A binder for this site on a Sel1 repeat family protein from Sphingomonadales has to cover nonpolar helix surfaces while also accommodating the charged side chains and exposed loop backbone around them. Burying hydrocarbon is generally favorable, but burying a polar group costs it its water, and that cost has to be repaid by a well-placed partner. All structures and outcomes here are computed predictions of binding, taken from a model's assessment of the interface, and none has been measured.

Target sequence: MKHRRRAALAAALWLAPLPAAAKPACAPAQVERVTALIRDAAGDMHLILATIRGRMTTEQVRCWAATGDRRMMTELARRLEAGDGIARDPERAEDLYKIAATPKPGTLWIYVPGVGGQPGRVMPHTIGPGEPGLPEAAYRRALMHIEGRATRPSYRKGLKLLKQAADGGYPPARARYAAIMNGPST

Starting minibinder, 64 residues: DELKEFITETLIKLLEGEITADEAEKLVRDKINEYKENYPDDPEGEDAIYKLYLLLEVIEIFKN

Modelled complex:
């Protein structure tokens, strides 16, 4: 067990790209003795994810969220919303959900200011492959507004966000939005 | 079922240090390509691919 953990950690460190940005030294989401829990999950990915996330400390989650990991931002937001292992802060929770739900373009149009009397220009700058937003984060943000848990709740904003999550292909959002708009729950 | 066994064995090998996170990622991406090739436009194949993308997210946690 110990040499297997040490080997895994060592291999991860050796493979990390040196110049691109050594990710912060966040502890891996390694949780001692999770092997039995993973075997019990029997390949159920939702249960596996819940198990891994549930055994991460809030400090580990915060550390990974700071690197831009959208799933960790969403988990940190969930803990902030509930006051779970961190002081309850629904305003910050909504901010993290918003960031996690926002697509990142692969190309930005940046302004390069002029020098020596030359006019500035707008130039394309490729920052990497584009990233879609996380529809689950948009859904959770929508529920904060619909169910009155946001700092300044707005039912209309919640419905808009719910539609955005549904349009992003998140099945719980599609089901919830259809139920509200079609009225079968009346 | 075969997919559940693959998910479990890949994660256990990673957790016990038998494979690296990069090796685990390659195995999963190869499996995704296998499903794409063998079960195009099949809802059960799409569900399998979705689960394998979730597995990649778990593996990413173990990088670094």
């Amino acid at each position: 067990m110990k040499h297997r953990r040490r080997a895994a950690l060592a291999a991860a460190l050796w493979l990390a790209p040196l110049p691109a940005a050594a990710k912060p030294a966040c502890a891996p989401a390694q949780v001692e003795r999770v092997t039995a829990l993973i075997r019990d999950a029997a390949g159920d990915m939702h249960l596996i994810l819940a198990t891994i996330r549930g055994r991460m400390t809030t400090e580990q989650v915060r550390c990974w969220a700071a690197t831009g990991d959208r799933r960790m931002m969403t988990e940190l937001a969930r803990r902030l919303e509930a006051g779970d292992g961190i002081a309850r802060d629904p305003e910050r929770a909504e901010d993290l959900y918003k960031i996690a739900a926002t697509p990142k373009p692969g190309t930005l149009w940046i302004y390069v200011p002029g020098v020596g009397g030359q006019p500035g220009r707008v130039m394309p700058h490729t920052i990497g492959p584009g990233e879609p937003g996380l529809p689950e984060a948009a859904y959770r943000r929508a529920l904060m507004h619909i169910e009155g848990r946001a700092t300044r709740p707005s039912y209309r904003k919640g419905l808009k966000l719910l539609k955005q999550a549904a349009d992003g292909g998140y099945p719980p959002a599609r089901a919830r939005y259809a139920a509200i708009m079609n009225g079968p729950s009346t | 079922d075969e997919l559940k066994e693959f998910i479990t064995e890949t994660l256990i090998k990673l957790l016990e240090g038998e494979i690296t996170a990069d090796e685990a990622e390659k195995l999963v991406r190869d499996k995704i390509n296998e499903y794409k090739e063998n079960y195009p436009d099949d809802p059960e194949g799409e569900d399998a691919i979705y689960k394998l993308y979730l597995l990649l997210e778990v593996i990413e946690i173990f990088k670094n």

The binder meets the target through helices 1 and 3. Each variant is made from the best design so far, called the parent, and is compared with it.

The first variant is K4L, in helix 1, where the lysine rests against the target's loop residue G43. The modelled interface deteriorates. The variant has no reliable pose from which to read contacts. Glycine offers little but backbone, so a flexible, charged side chain may suit this spot better than a branched hydrocarbon. K4 stays.

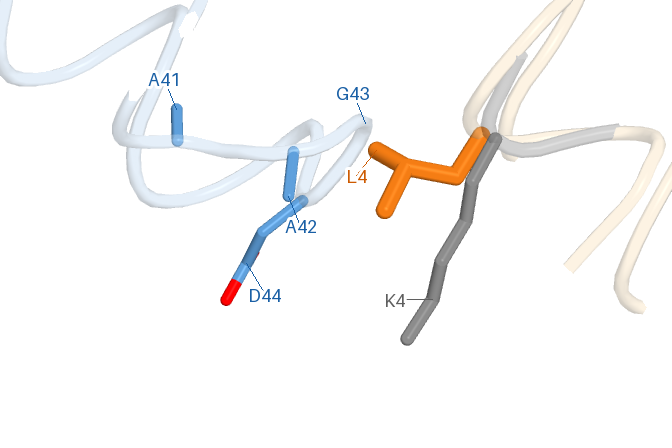
K4L laid onto the parent's pose near target A42, G43 and D44, with the old side chain gray, the new one orange and the target's residues blue. Dashes in these pictures mark polar contacts in a single prediction; the text goes by what most predictions agree on, which may be fewer bonds.

E57L changes a helix 3 glutamate that lies against target R71 and forms a salt bridge with it. Here the modelled interface deteriorates, and the binder's placement becomes uncertain. Leucine can form neither a salt bridge nor a side-chain hydrogen bond, a plausible handicap beside arginine. The starting design remains the parent.

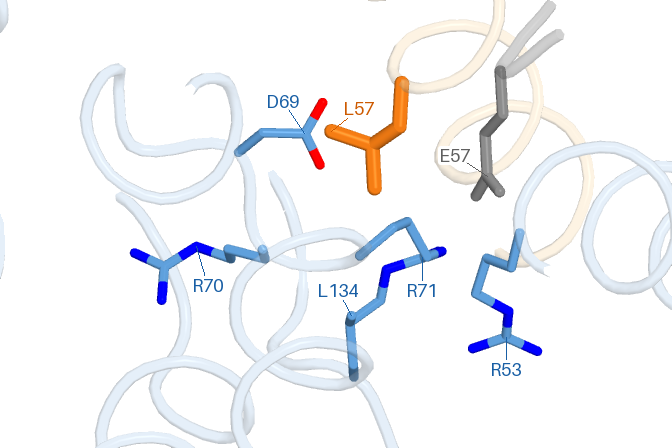
E57L with target R53, D69, R70 and R71.

E57H replaces the same glutamate, the partner of target R71, with histidine. The modelled interface improves. H57 still lies against R71 and now hydrogen bonds to target D69. Elsewhere, binder E46 gains a salt bridge with target R174, and binder Y50 settles on target Y170. An imidazole can offer a flat face to arginine while donating a hydrogen bond to aspartate, which glutamate would tend to repel, and this may outweigh the lost salt bridge. E57H is carried forward.

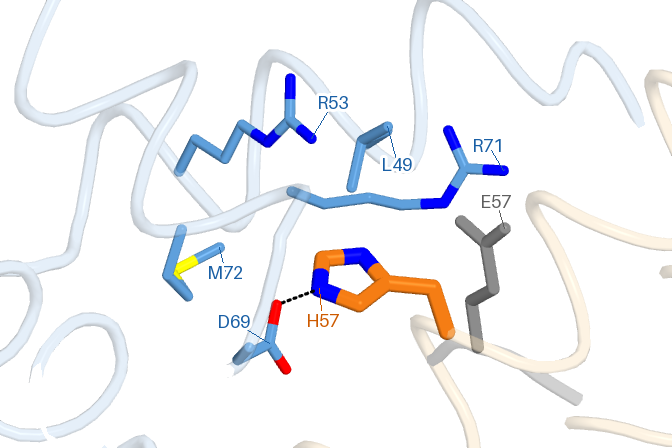
E57H with target L49, D69, R71 and M72.

K4Q, I12G and L54M come together. In the parent, K4 touches target G43, I12 in helix 1 covers target I38 and R39, and L54 in helix 3 sits on target M45 and L49. The modelled interface deteriorates sharply, leaving no dependable pose. Glycine removes a packing side chain and tends to weaken a helix, so I12G is a reasonable suspect, but the three changes cannot be separated. None is kept.

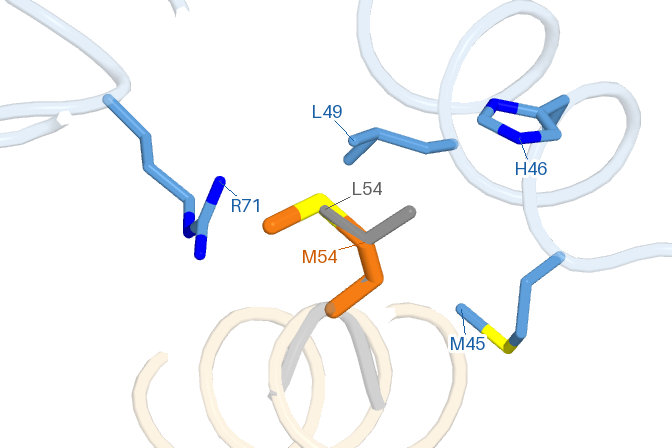
L54M laid onto the parent's pose, with target M45, H46, L49 and R71.

The next variant combines K4F, K51W and K63H. K4 lies on target G43, K51 in helix 3 lies on target M45, and K63, in the C-terminal tail, only grazes target K23. A large deterioration of the modelled interface follows, and the complex is not predicted with confidence. Bulky rings at positions 4 and 51 may fit poorly where flexible chains lay, although no single change can be blamed. All three lysines stay.

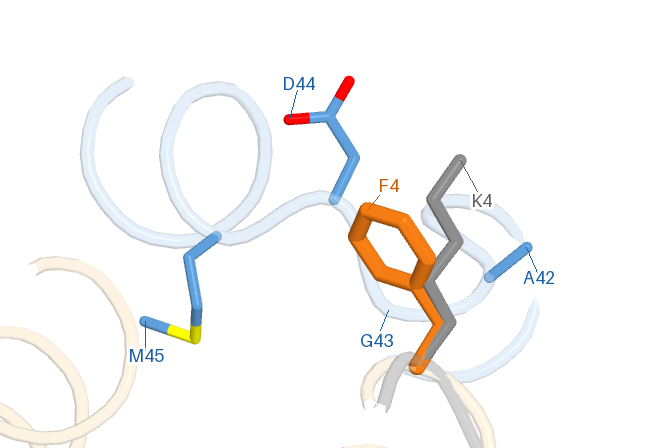
K4F laid onto the parent's pose, with target A42, G43, D44 and M45.

E60D shortens a helix 3 glutamate that forms a salt bridge with target K23. The modelled interface is essentially unchanged. D60 retains the bridge but sits near the like charge of target D69. Binder L15 shifts from target V34 to T35, while binder L54 and I61 pick up target R71 and P28 respectively. These gains and costs may cancel, or may simply matter little. The parent keeps E60.

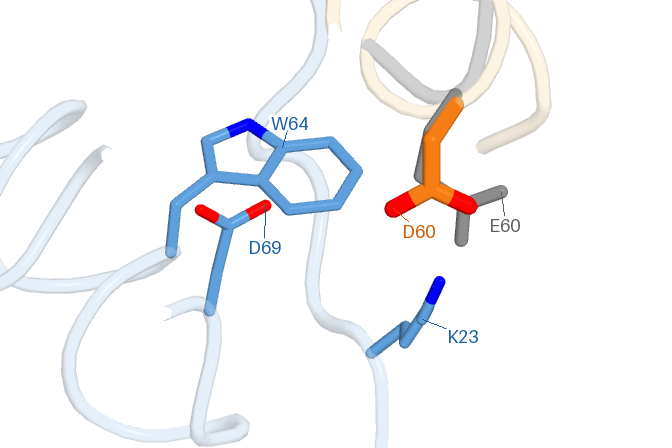
E60D with target K23, W64 and D69.

H57Q exchanges the histidine that hydrogen bonds to target D69 and leans on target R71. The modelled interface deteriorates steeply, with no trustworthy pose. Glutamine can also donate a hydrogen bond, so polarity alone seems insufficient. The rigid ring probably contributes through its shape and the way it presents its donor. H57 is retained.

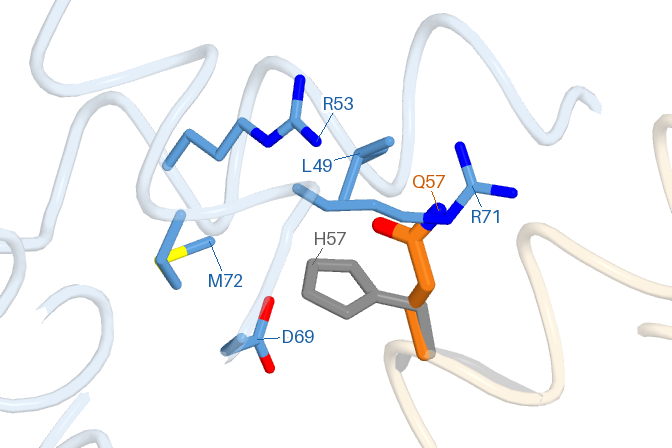
H57Q laid onto the parent's pose, with target L49, D69, R71 and M72.

F62M alters the end of helix 3, where the phenylalanine in the current parent contacts target I52. The modelled interface improves greatly. M62 reaches target V31 as well as I52, binder L15 gains target I38, and binder I61 forms a backbone-to-backbone hydrogen bond with target A29. A slender, flexible methionine probably fits among these nonpolar residues more easily than a rigid ring, letting the helix end settle against the target's loop. This variant becomes the parent.

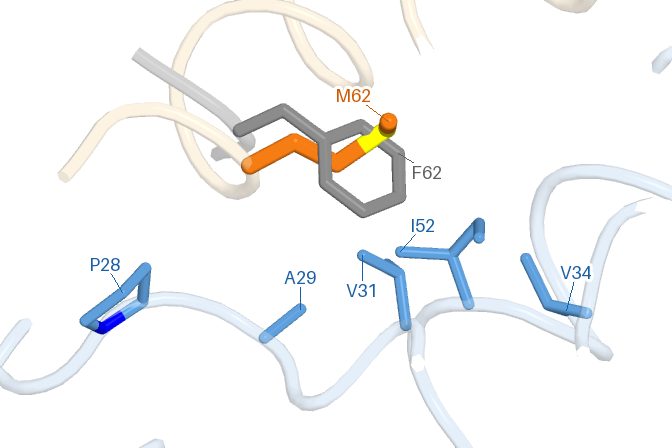
F62M with target A29, V31, V34 and I52.

N64T changes the binder's C-terminal residue, which just brushes target P28. The modelled interface holds steady. Threonine makes the same marginal contact, and binder L54 gains a contact with target R71 without evident benefit. The terminus is likely too peripheral for this exchange to count, and N64 stays.

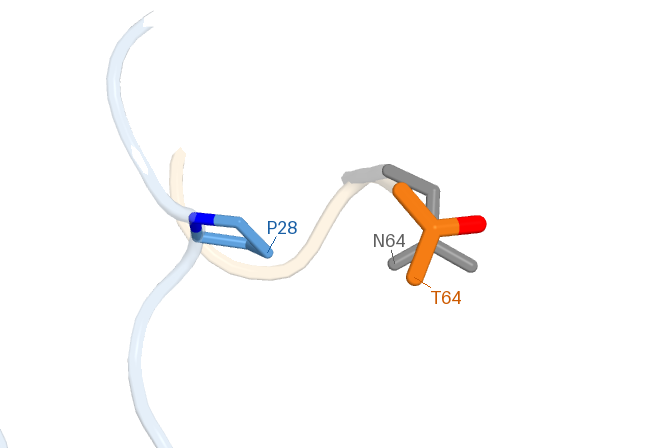
N64T with target P28.

I7K replaces a helix 1 isoleucine that sits on target G43 and M45. The modelled interface deteriorates markedly. K7 keeps both neighbors and adds a hydrogen bond to the G43 backbone. Binder L54, H57 and V58 also register contacts absent from the parent's model, with target R71, D69 and I48 respectively, while binder M62 loses target I52. The added contacts do not explain the outcome. One possibility is that a backbone hydrogen bond cannot repay the partial burial of a charge beside methionine. I7 is kept.

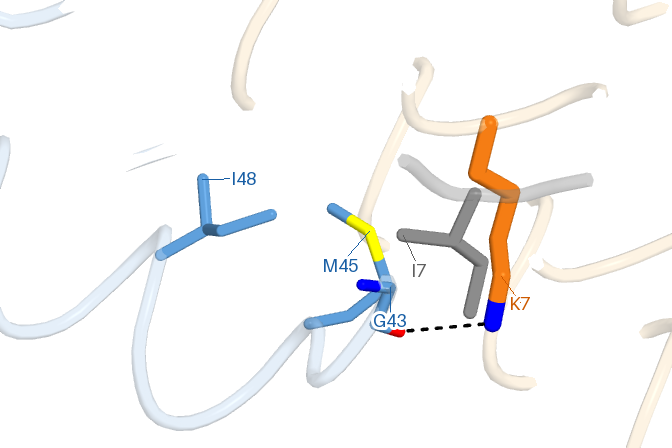
I7K with target G43, M45 and I48.

L15F, D47E and L54T are made at once. L15, in helix 1, covers target V31, V34 and I38. In helix 3, D47 scarcely reaches target P171, and L54 rests on target M45. The modelled interface improves. F15 keeps V34 and I38, E47 lies on P171 and forms a salt bridge with target R174, and T54 contacts M45 and target L49 while hydrogen bonding to target R71. Binder Y50 gains target P135 and binder I61 packs against target A29. In exchange, binder E46 loses R174, V58 loses L49 and I61 loses target I52. The longer acid and the new hydroxyl both find arginine partners, which may account for the gain, but no change is tested alone. All three are carried forward.

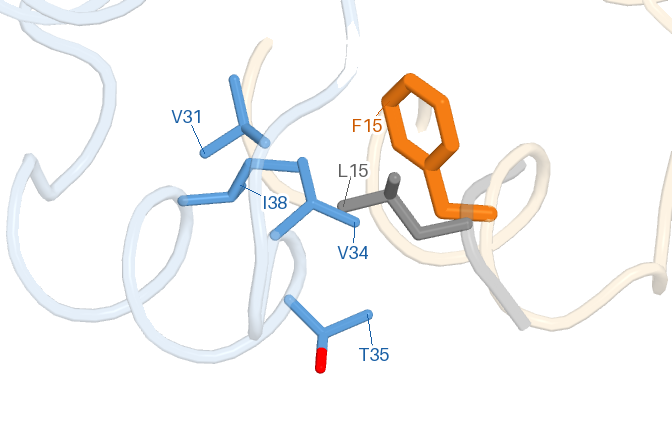
L15F with target V31, V34, T35 and I38.

I12V trims a helix 1 side chain that spans target T35, I38 and R39. There is no appreciable change in the modelled interface. V12 holds T35 and R39 but no longer reaches I38. Binder L11 and F15 also cover I38 in the parent, which may make that contact dispensable. I12 remains.

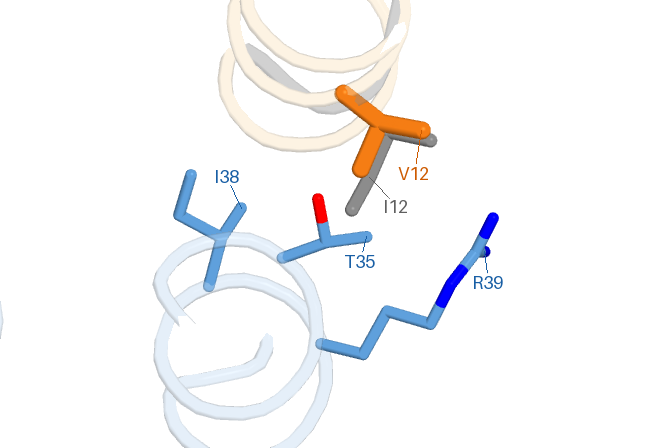
I12V with target T35, I38 and R39.

I7W puts tryptophan in place of the isoleucine on target G43 and M45. The result is a much deteriorated modelled interface. W7 keeps M45 and reaches target I48, but leaves G43. Since both lysine and tryptophan fare badly, the position seems to need a compact shape as well as nonpolar character. The parent is unchanged.

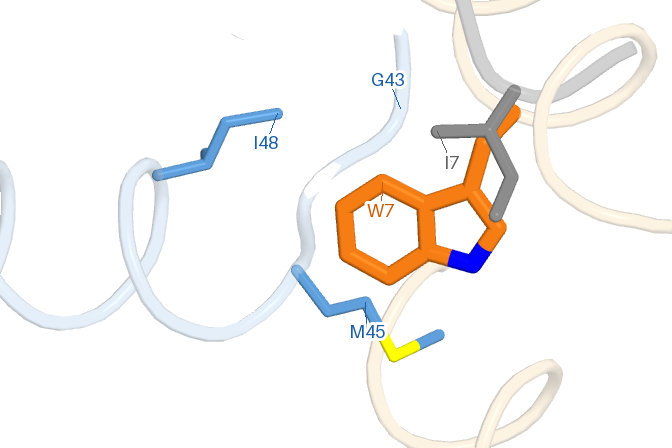
I7W with target G43, M45 and I48.

Y50M, H57Q and N64F form the next variant. Y50, in helix 3, lies across target P135, G169, Y170 and P171. H57 hydrogen bonds to target D69 and contacts target R71 and M72, while N64 lightly touches target P28. The modelled interface deteriorates severely, and no clear pose emerges. H57Q was very damaging alone in an earlier parent and could suffice here. Losing a ring that lies against prolines may add to the harm, but this variant cannot show it. None of the changes is adopted.

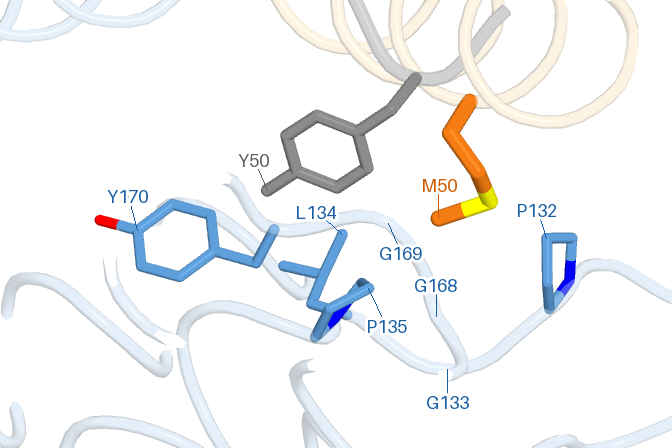
Y50M with target L134, P135, G169 and Y170.

E16N, H57F and E60A are combined. E16, in helix 1, forms a salt bridge with target R39, H57 engages target D69, R71 and M72, and E60 now skims target W64. Overall, the modelled interface deteriorates considerably. N16 has no stable partner, and A60 still hardly meets W64. F57 spreads over target L49, W64, D69, R71 and M72, but cannot hydrogen bond to D69. Binder I12 loses target T35, I38 and R39, while binder F15, Y50 and Y53 gain target T35, L134 and E131 respectively. Wider packing apparently fails to make up for the lost polar pairs and the loosened helix 1, though each change's share is unknown. The parent stands.

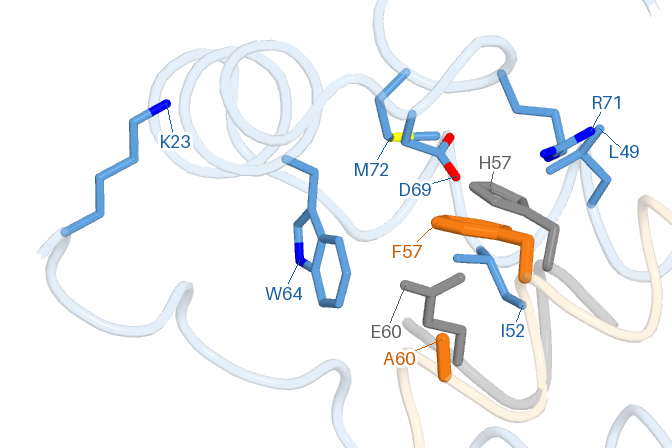
H57F and E60A with target K23, W64, D69, R71 and M72.

V58E changes a helix 3 valine that sits on target I52. The modelled interface deteriorates strongly, and the binder has no well-defined placement. A carboxylate would probably have to shed water against a nonpolar surface, with little in return. V58 stays.

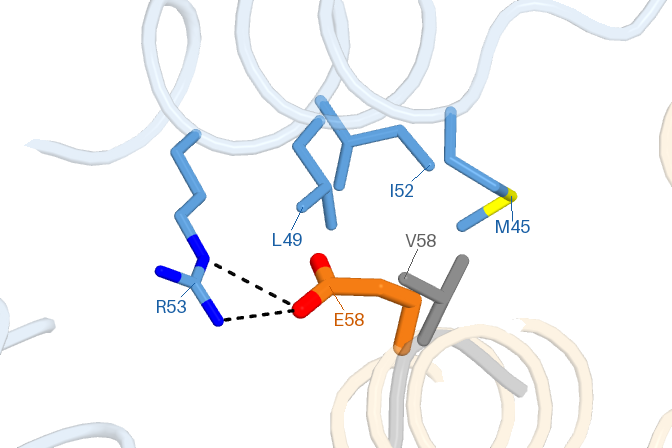
V58E with target M45, L49, I52 and R53.

E47D, H57E and M62F return three positions to their starting residues. In the parent, E47 contacts target P171 and R174, H57 meets target D69, R71 and M72, and M62 touches target V31 and I52. The modelled interface deteriorates by a wide margin, without a convincing pose. This agrees with the earlier single changes at 57 and 62, but says nothing separate about 47. The reversions are discarded.

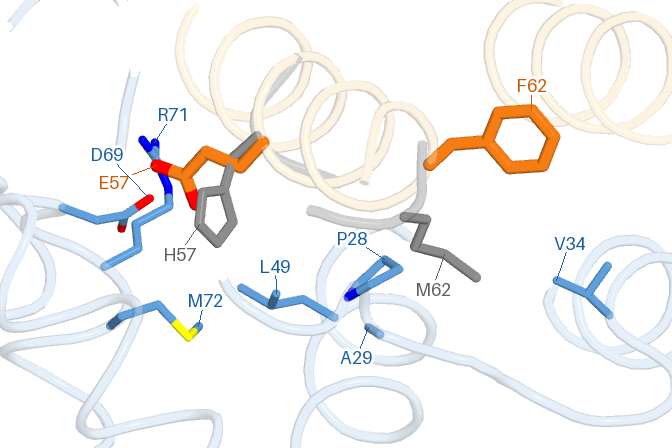
M62F and H57E laid onto the parent's pose, with target A29, V34, D69, R71 and M72.

The best design overall carries L15F, D47E, L54T, E57H and F62M. Its modelled interface is much improved over the start, and its pose is predicted with confidence.

Final sequence: DELKEFITETLIKLFEGEITADEAEKLVRDKINEYKENYPDDPEGEEAIYKLYTLLHVIEIMKN

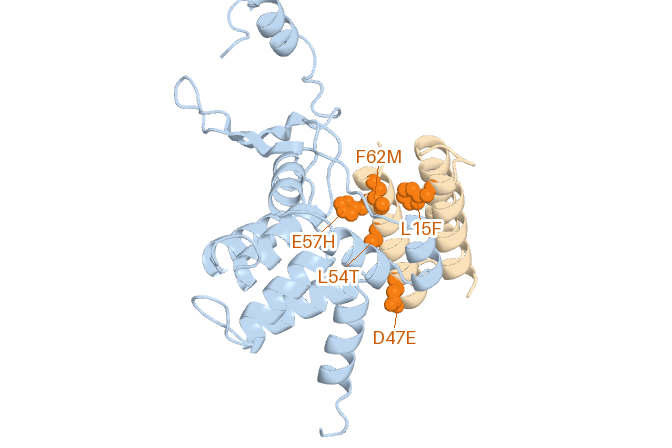
The whole final complex, with the target pale blue, the binder pale orange and the side chains that differ from the start as orange spheres.

For this target, the predictions favor a nonpolar center fitted closely by shape. Binder I7, L11, I12 and F15 cover the stretch from target V34 to M45, while binder L55, V58 and M62 meet target M45, I52 and V31. The clearest preferences are a compact aliphatic residue at 7, a nonpolar one at 58 and methionine over phenylalanine at 62. Position 12 tolerates valine.

Around this center, the predictions favor matched polar groups. Histidine is the best residue tried at binder position 57, where it meets both target D69 and R71. Binder K4 and T8 lie at target G43, the threonine hydrogen bonding to its backbone. The final model also pairs binder T54 with target R71, E16 with target R39, and E44 and E47 with target R174, and lays binder Y50 over target P135 and G169 to P171, though none of these residues is tested alone. Binder positions 60 and 64 accept the conservative exchanges tried. The predictions argue against lysine at 7, glutamate at 58, tryptophan at 7, leucine at 4, and giving up the histidine at 57.